# Side-chain swaps in a minibinder against a Vibrio acyltransferase

The target is an acyltransferase from Vibrio, or possibly one domain of it.

Target sequence: MNIHKIKSLITLKLFNKLRFKSTAKVNISPFAKLRGCRIQIQGKNNTLTIEANTYLKNTCIEIVGNNCQVHIGHHVHIGDDCYLSAREAGTILSIGNHTCLSRNVKLMTSDGHDILKDGVRINQAKSIKVGQSVWITDNVTVLKGVTVGDGAILGINSTVTKSVGEKEVAVGNPAKIVTDNIEWKASLTY

Starting binder sequence: SVKMELVDIQIISENPEDDKHKKVRLFFKPHPDDTDEDIERFFDELREEFKDIPGVELELILV

Predicted structure:
């Protein structure tokens, strides 16, 4: 038994609120840091993976359904009041390495209630894939079925209803592409 | 290193109004290949890893 792994398990339980059903598969790296998080996993065969050197602060993760997954890569930063949700059947919410979510970001694979048109449900849950080195700024909402390409930026207060390509900048509600071929730096501007 | 297994973790707030002080009980299932010296060395190393976490009282229990 690895002493660092034991300390990591205890620290995880001390600083977070965790509600896991017995069938959940939870793979949180001992080198990830979670503080003030609320994580709920309910249903069957759901998976949470958080890789090394990733920091989550005051974030809510909800995995509710069957065969749903949340996968957070390494060197990811997720700031205060974010909400990450994978719901219903077989949906995956993935966040690539080196991606940064600022504050109050919402990624939701499901609308939570059925919407019917002519008696037929039209809003089935769909996966979300956020690439590597993406910058999601404050108060952004990413809706079901969206793919965000590597290096993209989602501008403050945006509602992203359609996929965003590599190194593109999307802004607005609904978000539109406003520029491309950009580069952003994780180091703070002073 | 030891072959004994961690089988349970209990986190206890002895004073419900003081959430800054926690008792952490770790329950280990002994293994016949582990010597008393191996176990004590492992426990000492484990205590050292927790010395920098304020408000935590560590209890190490063989079941």
């Amino acid at each position: 038994m690895n002493i660092h792994k034991i300390k990591s398990l205890i620290t995880l339980k001390l600083f977070n609120k965790l509600r896991f059903k017995s069938t959940a598969k939870v793979n949180i790296s001992p080198f990830a840091k979670l503080r003030g998080c609320r994580i709920q996993i309910q249903g069957k065969n759901n998976t949470l993976t958080i890789e090394a050197n990733t920091y989550l602060k005051n974030t809510c993760i909800e995995i509710v359904g069957n065969n749903c997954q949340v996968h957070i890569g390494h060197h990811v930063h997720i700031g205060d009041d974010c909400y990450l949700s994978a719901r219903e059947a077989g949906t995956i919410l993935s966040i690539g390495n080196h991606t940064c979510l600022s504050r109050n970001v919402k990624l939701m694979t499901s609308d939570g209630h059925d919407i019917l048109k002519d008696g037929v449900r039209i809003n089935q849950a769909k996966s979300i894939k956020v690439g590597q080195s993406v910058w999601i700024t404050d108060n952004v909402t990413v809706l079901k079925g969206v793919t965000v390409g590597d290096g993209a930026i989602l501008g403050i207060n945006s509602t992203v209803t359609k996929s965003v390509g590599e190194k593109e900048v999307a802004v607005g509600n609904p978000a539109k592409i406003v520029t491309d071929n950009i580069e952003w730096k994780a180091s703070l501007t002073y | 290193s030891v072959k004994m297994e961690l089988v349970d973790i209990q986190i206890i707030s002895e004073n419900p109004e003081d959430d800054k002080h926690k008792k952490v009980r770790l329950f280990f299932k002994p293994h016949p290949d582990d010597t008393d010296e191996d176990i004590e060395r492992f426990f000492d190393e484990l205590r050292e890893e927790f010395k920098d976490i304020p408000g935590v009282e560590l209890e190490l229990i063989l079941v």

All structures here are computed, and every outcome is inferred from them rather than measured.

## F28→I

F28→I is predicted to be advantageous relative to the starting design. In the binder's second strand, F28 rests against target I6, whereas isoleucine only grazes target M1. Binder V2 and M4 now meet target M1 and binder I9 reaches target L9, which may outweigh the contacts that binder E45 and E49 lose with target I3. The swap is carried forward.

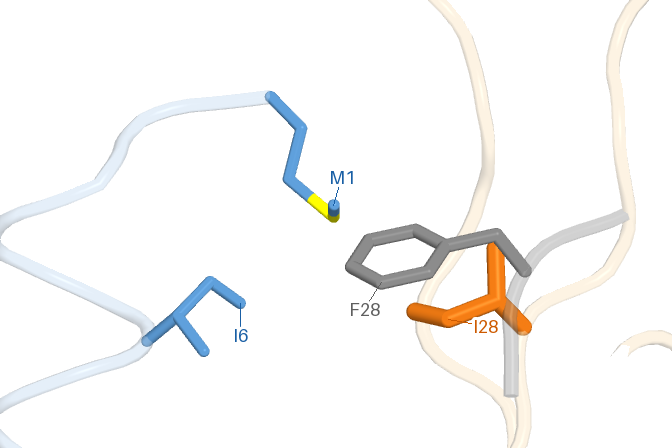
F28→I beside target M1 and I6, with the old side chain in gray, the new one in orange and target residues in blue. Throughout, dashed lines are the polar contacts of just the one model drawn; some don't hold up in repeat predictions, and the text doesn't count them.

## K22→V + D52→S

Compared with the best design so far, K22→V + D52→S is predicted to be damaging. Second-strand K22 lies against target L14, which the shorter valine hardly reaches, while loop position 52 has no lasting target contact in either form. The thinner contact with L14 is a plausible cause, although the swaps are not tested separately. Both are dropped.

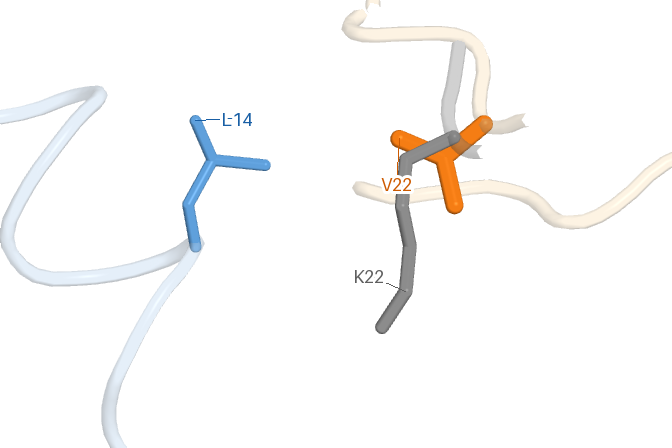
K22→V shown with target L14.

## E49→A

E49→A is predicted to be tolerated, leaving the outcome about level. This position in the binder helix gives up its packing and salt bridge with target K7 and instead hydrogen-bonds to that lysine through its backbone. Binder D52 picks up a salt bridge to K7, which may compensate. The best design so far keeps E49.

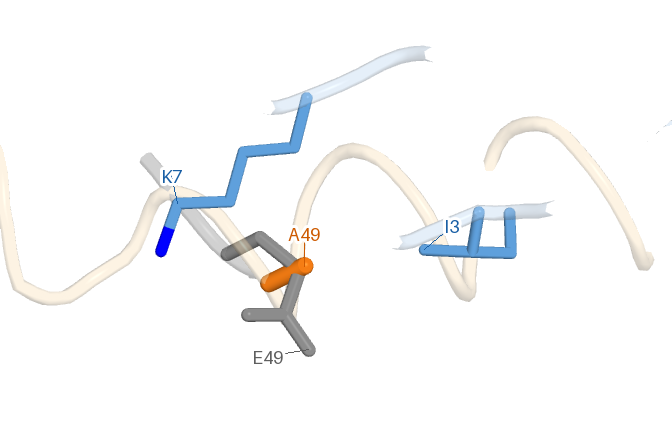
E49→A shown with target I3 and K7.

## D8→L + K22→V

The pair D8→L + K22→V is predicted to be advantageous, and the binder shifts on the target. In the first strand, D8 only brushes target K13, whereas leucine sits against target N27 and I28. Binder position 22 moves from target L14 to F15 and F20, aromatic partners suited to a nonpolar valine.

Binder V2 and M4 release target M1, while binder I9 gains a backbone hydrogen bond with target I28, as expected when strands pair. The new arrangement may explain why V22 is accommodated here, but neither swap can be credited alone. Both are carried forward.

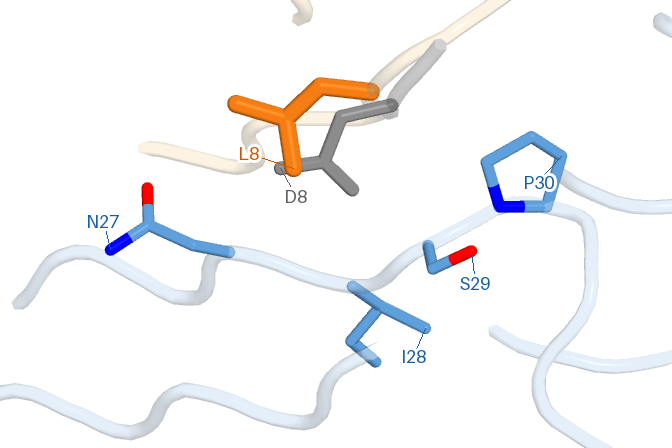
D8→L beside target N27, I28, S29 and P30, with the old binder overlaid on the new pose.

## L6→F

L6→F, in the first strand, is predicted to be damaging. Phenylalanine meets the same target residues as leucine: M1, I6 and P30. Further along, however, binder I9 trades target L9 and L14 for I6, and binder I11 loses target F15. The larger ring may disturb how the rest of the strand sits, and L6 stays.

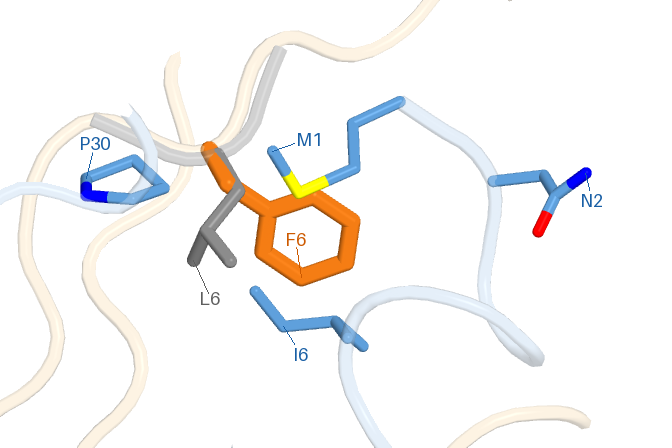
L6→F among target M1, N2, I6 and P30.

## V7→F + S13→W

Together, V7→F + S13→W are predicted to be severely damaging. In the best design so far, first-strand V7 only skims target S29 and P30, while S13 touches target F20 and hydrogen-bonds to the target backbone at S22 and A24. The new design cannot be placed reliably, so its contacts are unknown. Tryptophan may not fit where a small hydroxyl does, but V7→F could also contribute. Neither is kept.

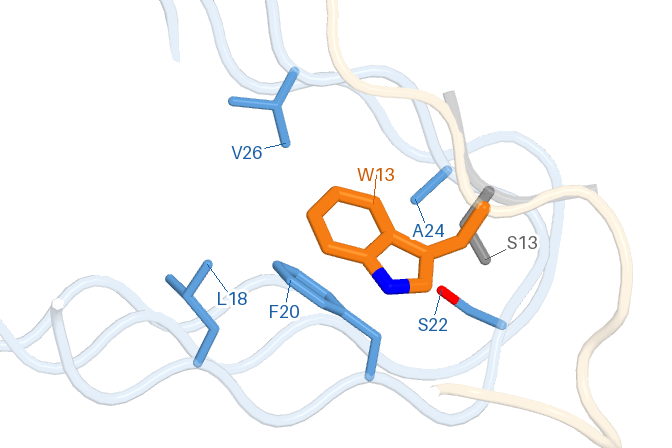
S13→W shown with target L18, F20, S22, A24 and V26.

## I11→L

I11→L is predicted to be strongly damaging and is dropped. This first-strand position keeps its backbone hydrogen bond with target V26 but loses its packing against target F15 and F20. Binder D19 also parts from F20, and binder V22 from F15. Since the two side chains are equal in size, the fit to this aromatic patch probably depends on isoleucine branching close to the backbone, a shape that also favors strands.

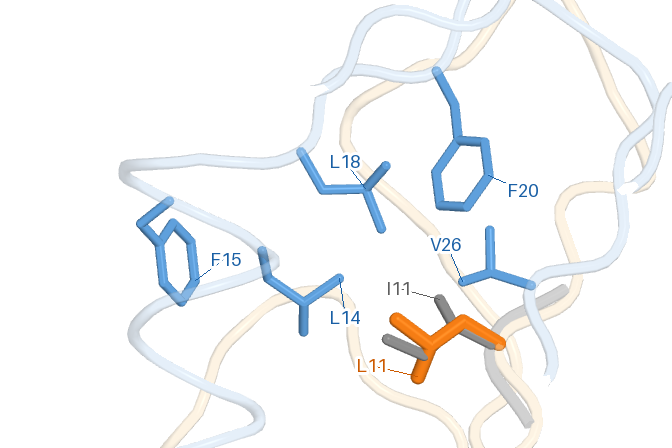
I11→L among target L14, F15, L18, F20 and V26.

## L8→F

The design with L8→F is predicted to be highly damaging to binding. Leucine lies snugly on target N27 and I28, whereas phenylalanine makes only glancing contact with them and with target P30. Binder I9 also loses target L14. The rigid ring appears to fit this stretch of target strand poorly, and L8 is retained.

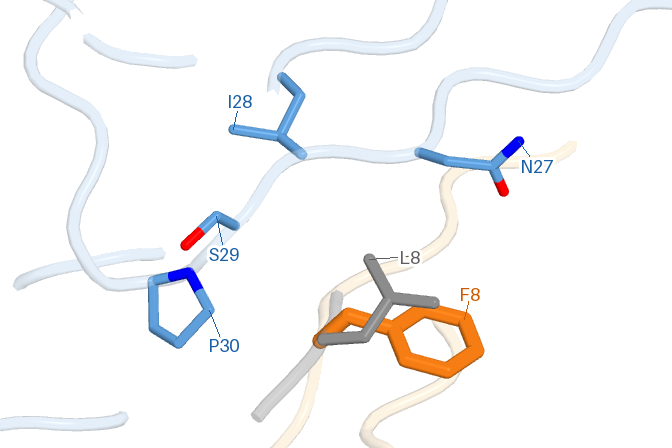
L8→F beside target N27, I28, S29 and P30.

## V2→I + L6→A

V2→I + L6→A is predicted to be severely damaging. Binder loop position 2 has no stable target contact before or after. At position 6, alanine gives up leucine's hold on target M1, I6 and P30 for faint contact with P30 and F31, and binder I9 loses target L14. The missing nonpolar bulk is the likelier cause, though it is not isolated. Both swaps are discarded.

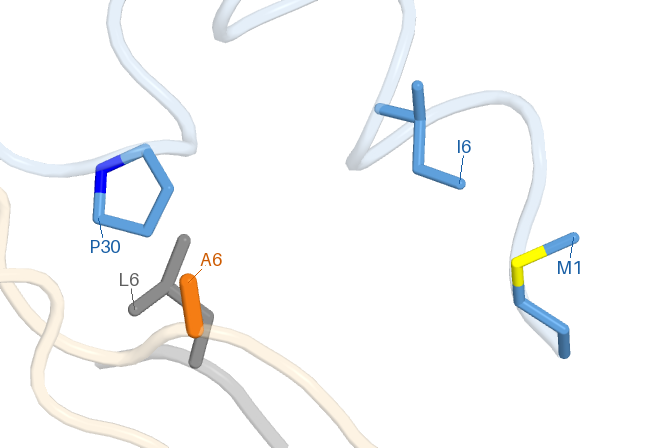
L6→A shown with target M1, I6 and P30.

## V24→L + L46→P

Combining V24→L + L46→P is predicted to be strongly damaging. Second-strand V24 touches target F15, but leucine finds no steady partner. In the binder helix, position 46 leaves target I3 and I6 for M1, and elsewhere binder I9 loses target I10 and L14. Proline lacks the backbone NH that a helix uses and may distort it, but either swap could be responsible. Neither is carried forward.

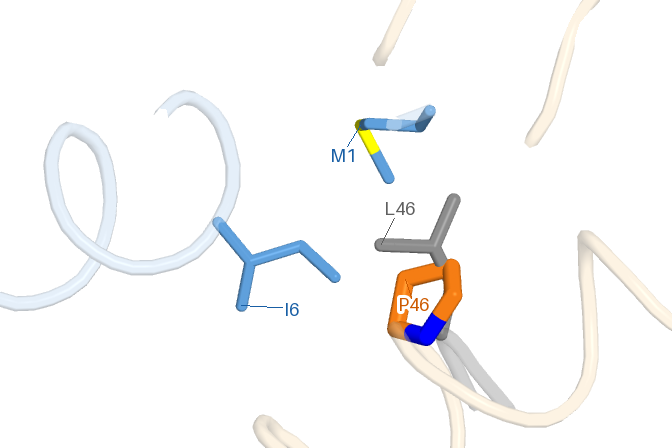
L46→P beside target M1 and I6, with the old binder overlaid on the new pose.

## L8→N + D19→E

L8→N + D19→E is predicted to be highly damaging and is set aside. Beforehand, binder L8 covers target N27 and I28, and loop residue D19 leans on target F20. Afterward there is no dependable placement from which to read contacts. Polar asparagine may be a poor substitute on target I28, though an effect of the longer glutamate cannot be excluded.

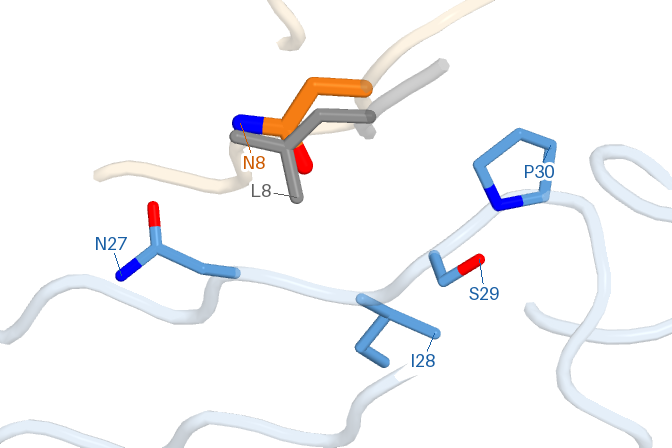
L8→N shown with target N27, I28, S29 and P30.

## I28→F + E49→A

Against the best design so far, I28→F + E49→A is predicted to be advantageous. Binder I28 has no consistent target contact in the shifted pose, and the restored phenylalanine reaches target I6, although binder L46 loses that residue. A49 drops the glutamate's contacts with target I3 and H4 but keeps the backbone hydrogen bond to target K7. Binder D52 gains a salt bridge with K7, and binder I11 adds target L18.

Before the shift, isoleucine is favored at position 28 and E49→A alone is neutral, so the value of these swaps seems to depend on the pose or on each other. Both are carried forward.

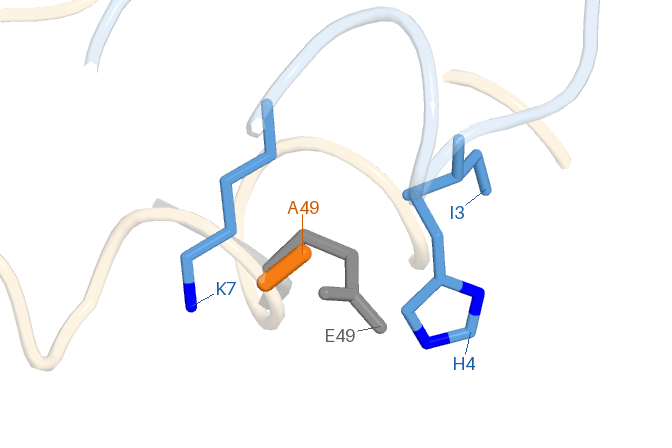
E49→A beside target I3, H4 and K7.

## I9→F + F42→I

I9→F + F42→I is predicted to be severely damaging. First-strand position 9 keeps its backbone bond with target I28 but no longer touches target I10 or L14. In the binder helix, position 42 moves from target I3 to M1, and E45 also loses I3. Binder F28 slips from target I6 to M1. A poorer fit along the target's helical surface is a reasonable explanation, with each swap's share unresolved. The pair is dropped.

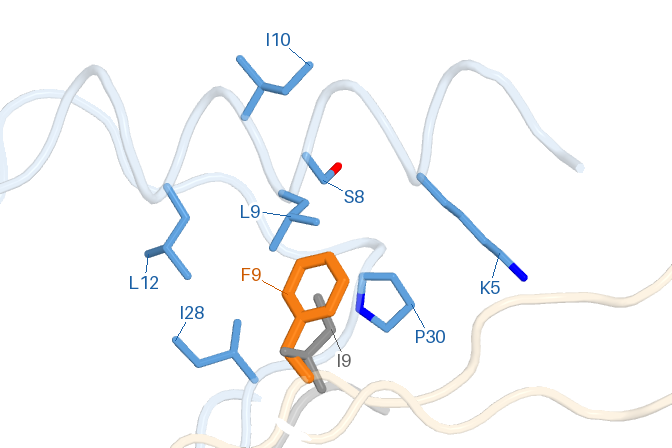
I9→F among target residues including L9, I10, I28 and P30.

## I11→R

The single swap I11→R is predicted to be strongly damaging, and the pose shifts. Isoleucine nestles among target L14, F15, L18 and F20. Arginine keeps only L14, adding a hydrogen bond to its backbone, and the pairing with target V26 disappears. A long, charged side chain probably cannot occupy a nonpolar site that even leucine fits poorly. I11 stays.

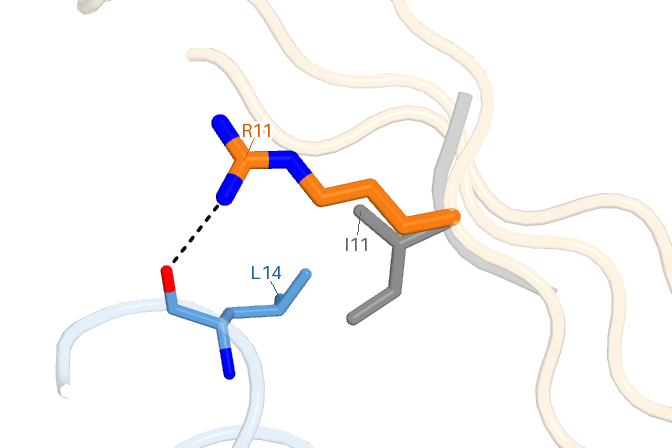
I11→R beside target L14, with the old binder overlaid on the new pose.

## L26→I

In the second strand, L26→I is predicted to be damaging. Both side chains rest on target I10, while target I6 loses binder L6 and gains binder F42 and L46. These contacts do not clearly explain the result. The best design so far keeps L26.

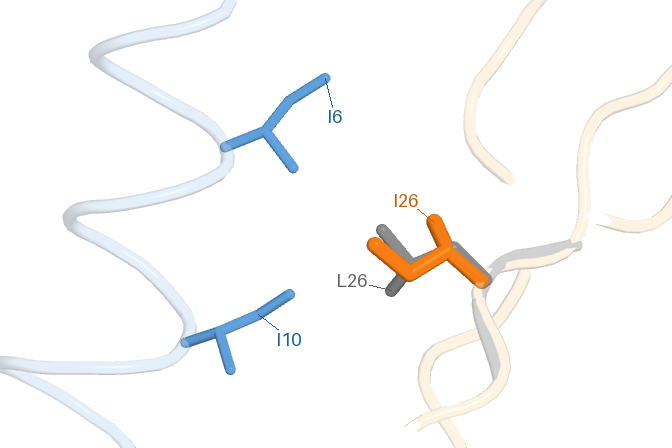
L26→I shown with target I6 and I10.

## I12→Y + V24→I

I12→Y + V24→I is predicted to be highly damaging. First-strand position 12 lies against target K25 with either side chain. Binder V24 meets target I10 and F15, whereas isoleucine just grazes I10, and binder I11 loses F15 too. Both designs that enlarge position 24 lose its contact with F15, suggesting limited room, but each includes a second swap. The pair is not kept.

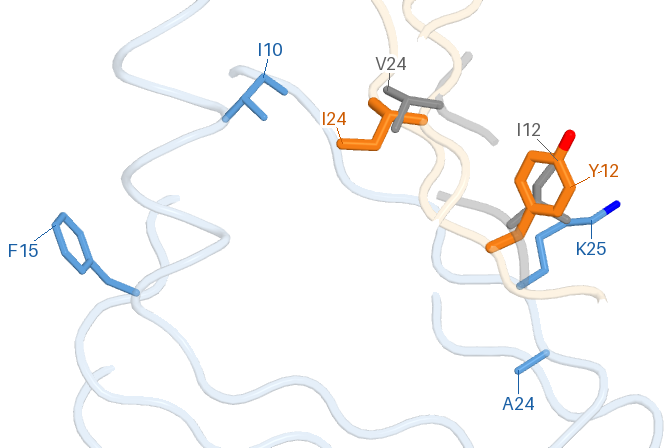
I12→Y + V24→I shown with target I10, F15, A24 and K25.

## The final design and what the target favors

The best design overall carries D8→L + K22→V + E49→A, with position 28 back at phenylalanine. Together these swaps are predicted to be strongly advantageous over the start, and the interface is modelled with confidence.

Final binder sequence: SVKMELVLIQIISENPEDDKHVKVRLFFKPHPDDTDEDIERFFDELREAFKDIPGVELELILV

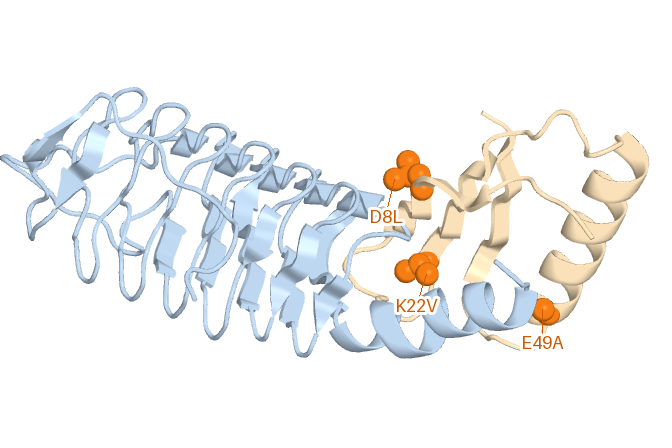
The final complex, with the target in pale blue, the binder in pale orange and the side chains that differ from the start as orange spheres.

The predictions favor a binder whose first strand pairs with the target's strand, joining the backbones of binder I9, I11 and S13 to target I28, V26 and A24, respectively. Closely fitted aliphatic side chains accompany this pairing. Single swaps support isoleucine at binder position 11, among target L14, F15, L18 and F20, and leucine at binder positions 6, 8 and 26. Paired swaps suggest, less firmly, isoleucine at 9, a small polar residue at 13, and valine at 22 and 24 beside target F15.

On the target's helical surface, the favored design sets binder F28 against I6, binder F42 and L46 against I3, and binder F50 against K7 and I10. Acidic binder D52 pairs with target K7, and alanine suffices at binder position 49.

The predictions disfavor phenylalanine at binder positions 6 and 8, arginine at 11, and exchanges between leucine and isoleucine at 11 and 26. Designs with other aromatic swaps in the first strand, alanine at 6, asparagine at 8, a larger residue at 24 or proline in the helix also fare poorly, although each of those swaps appears only alongside another.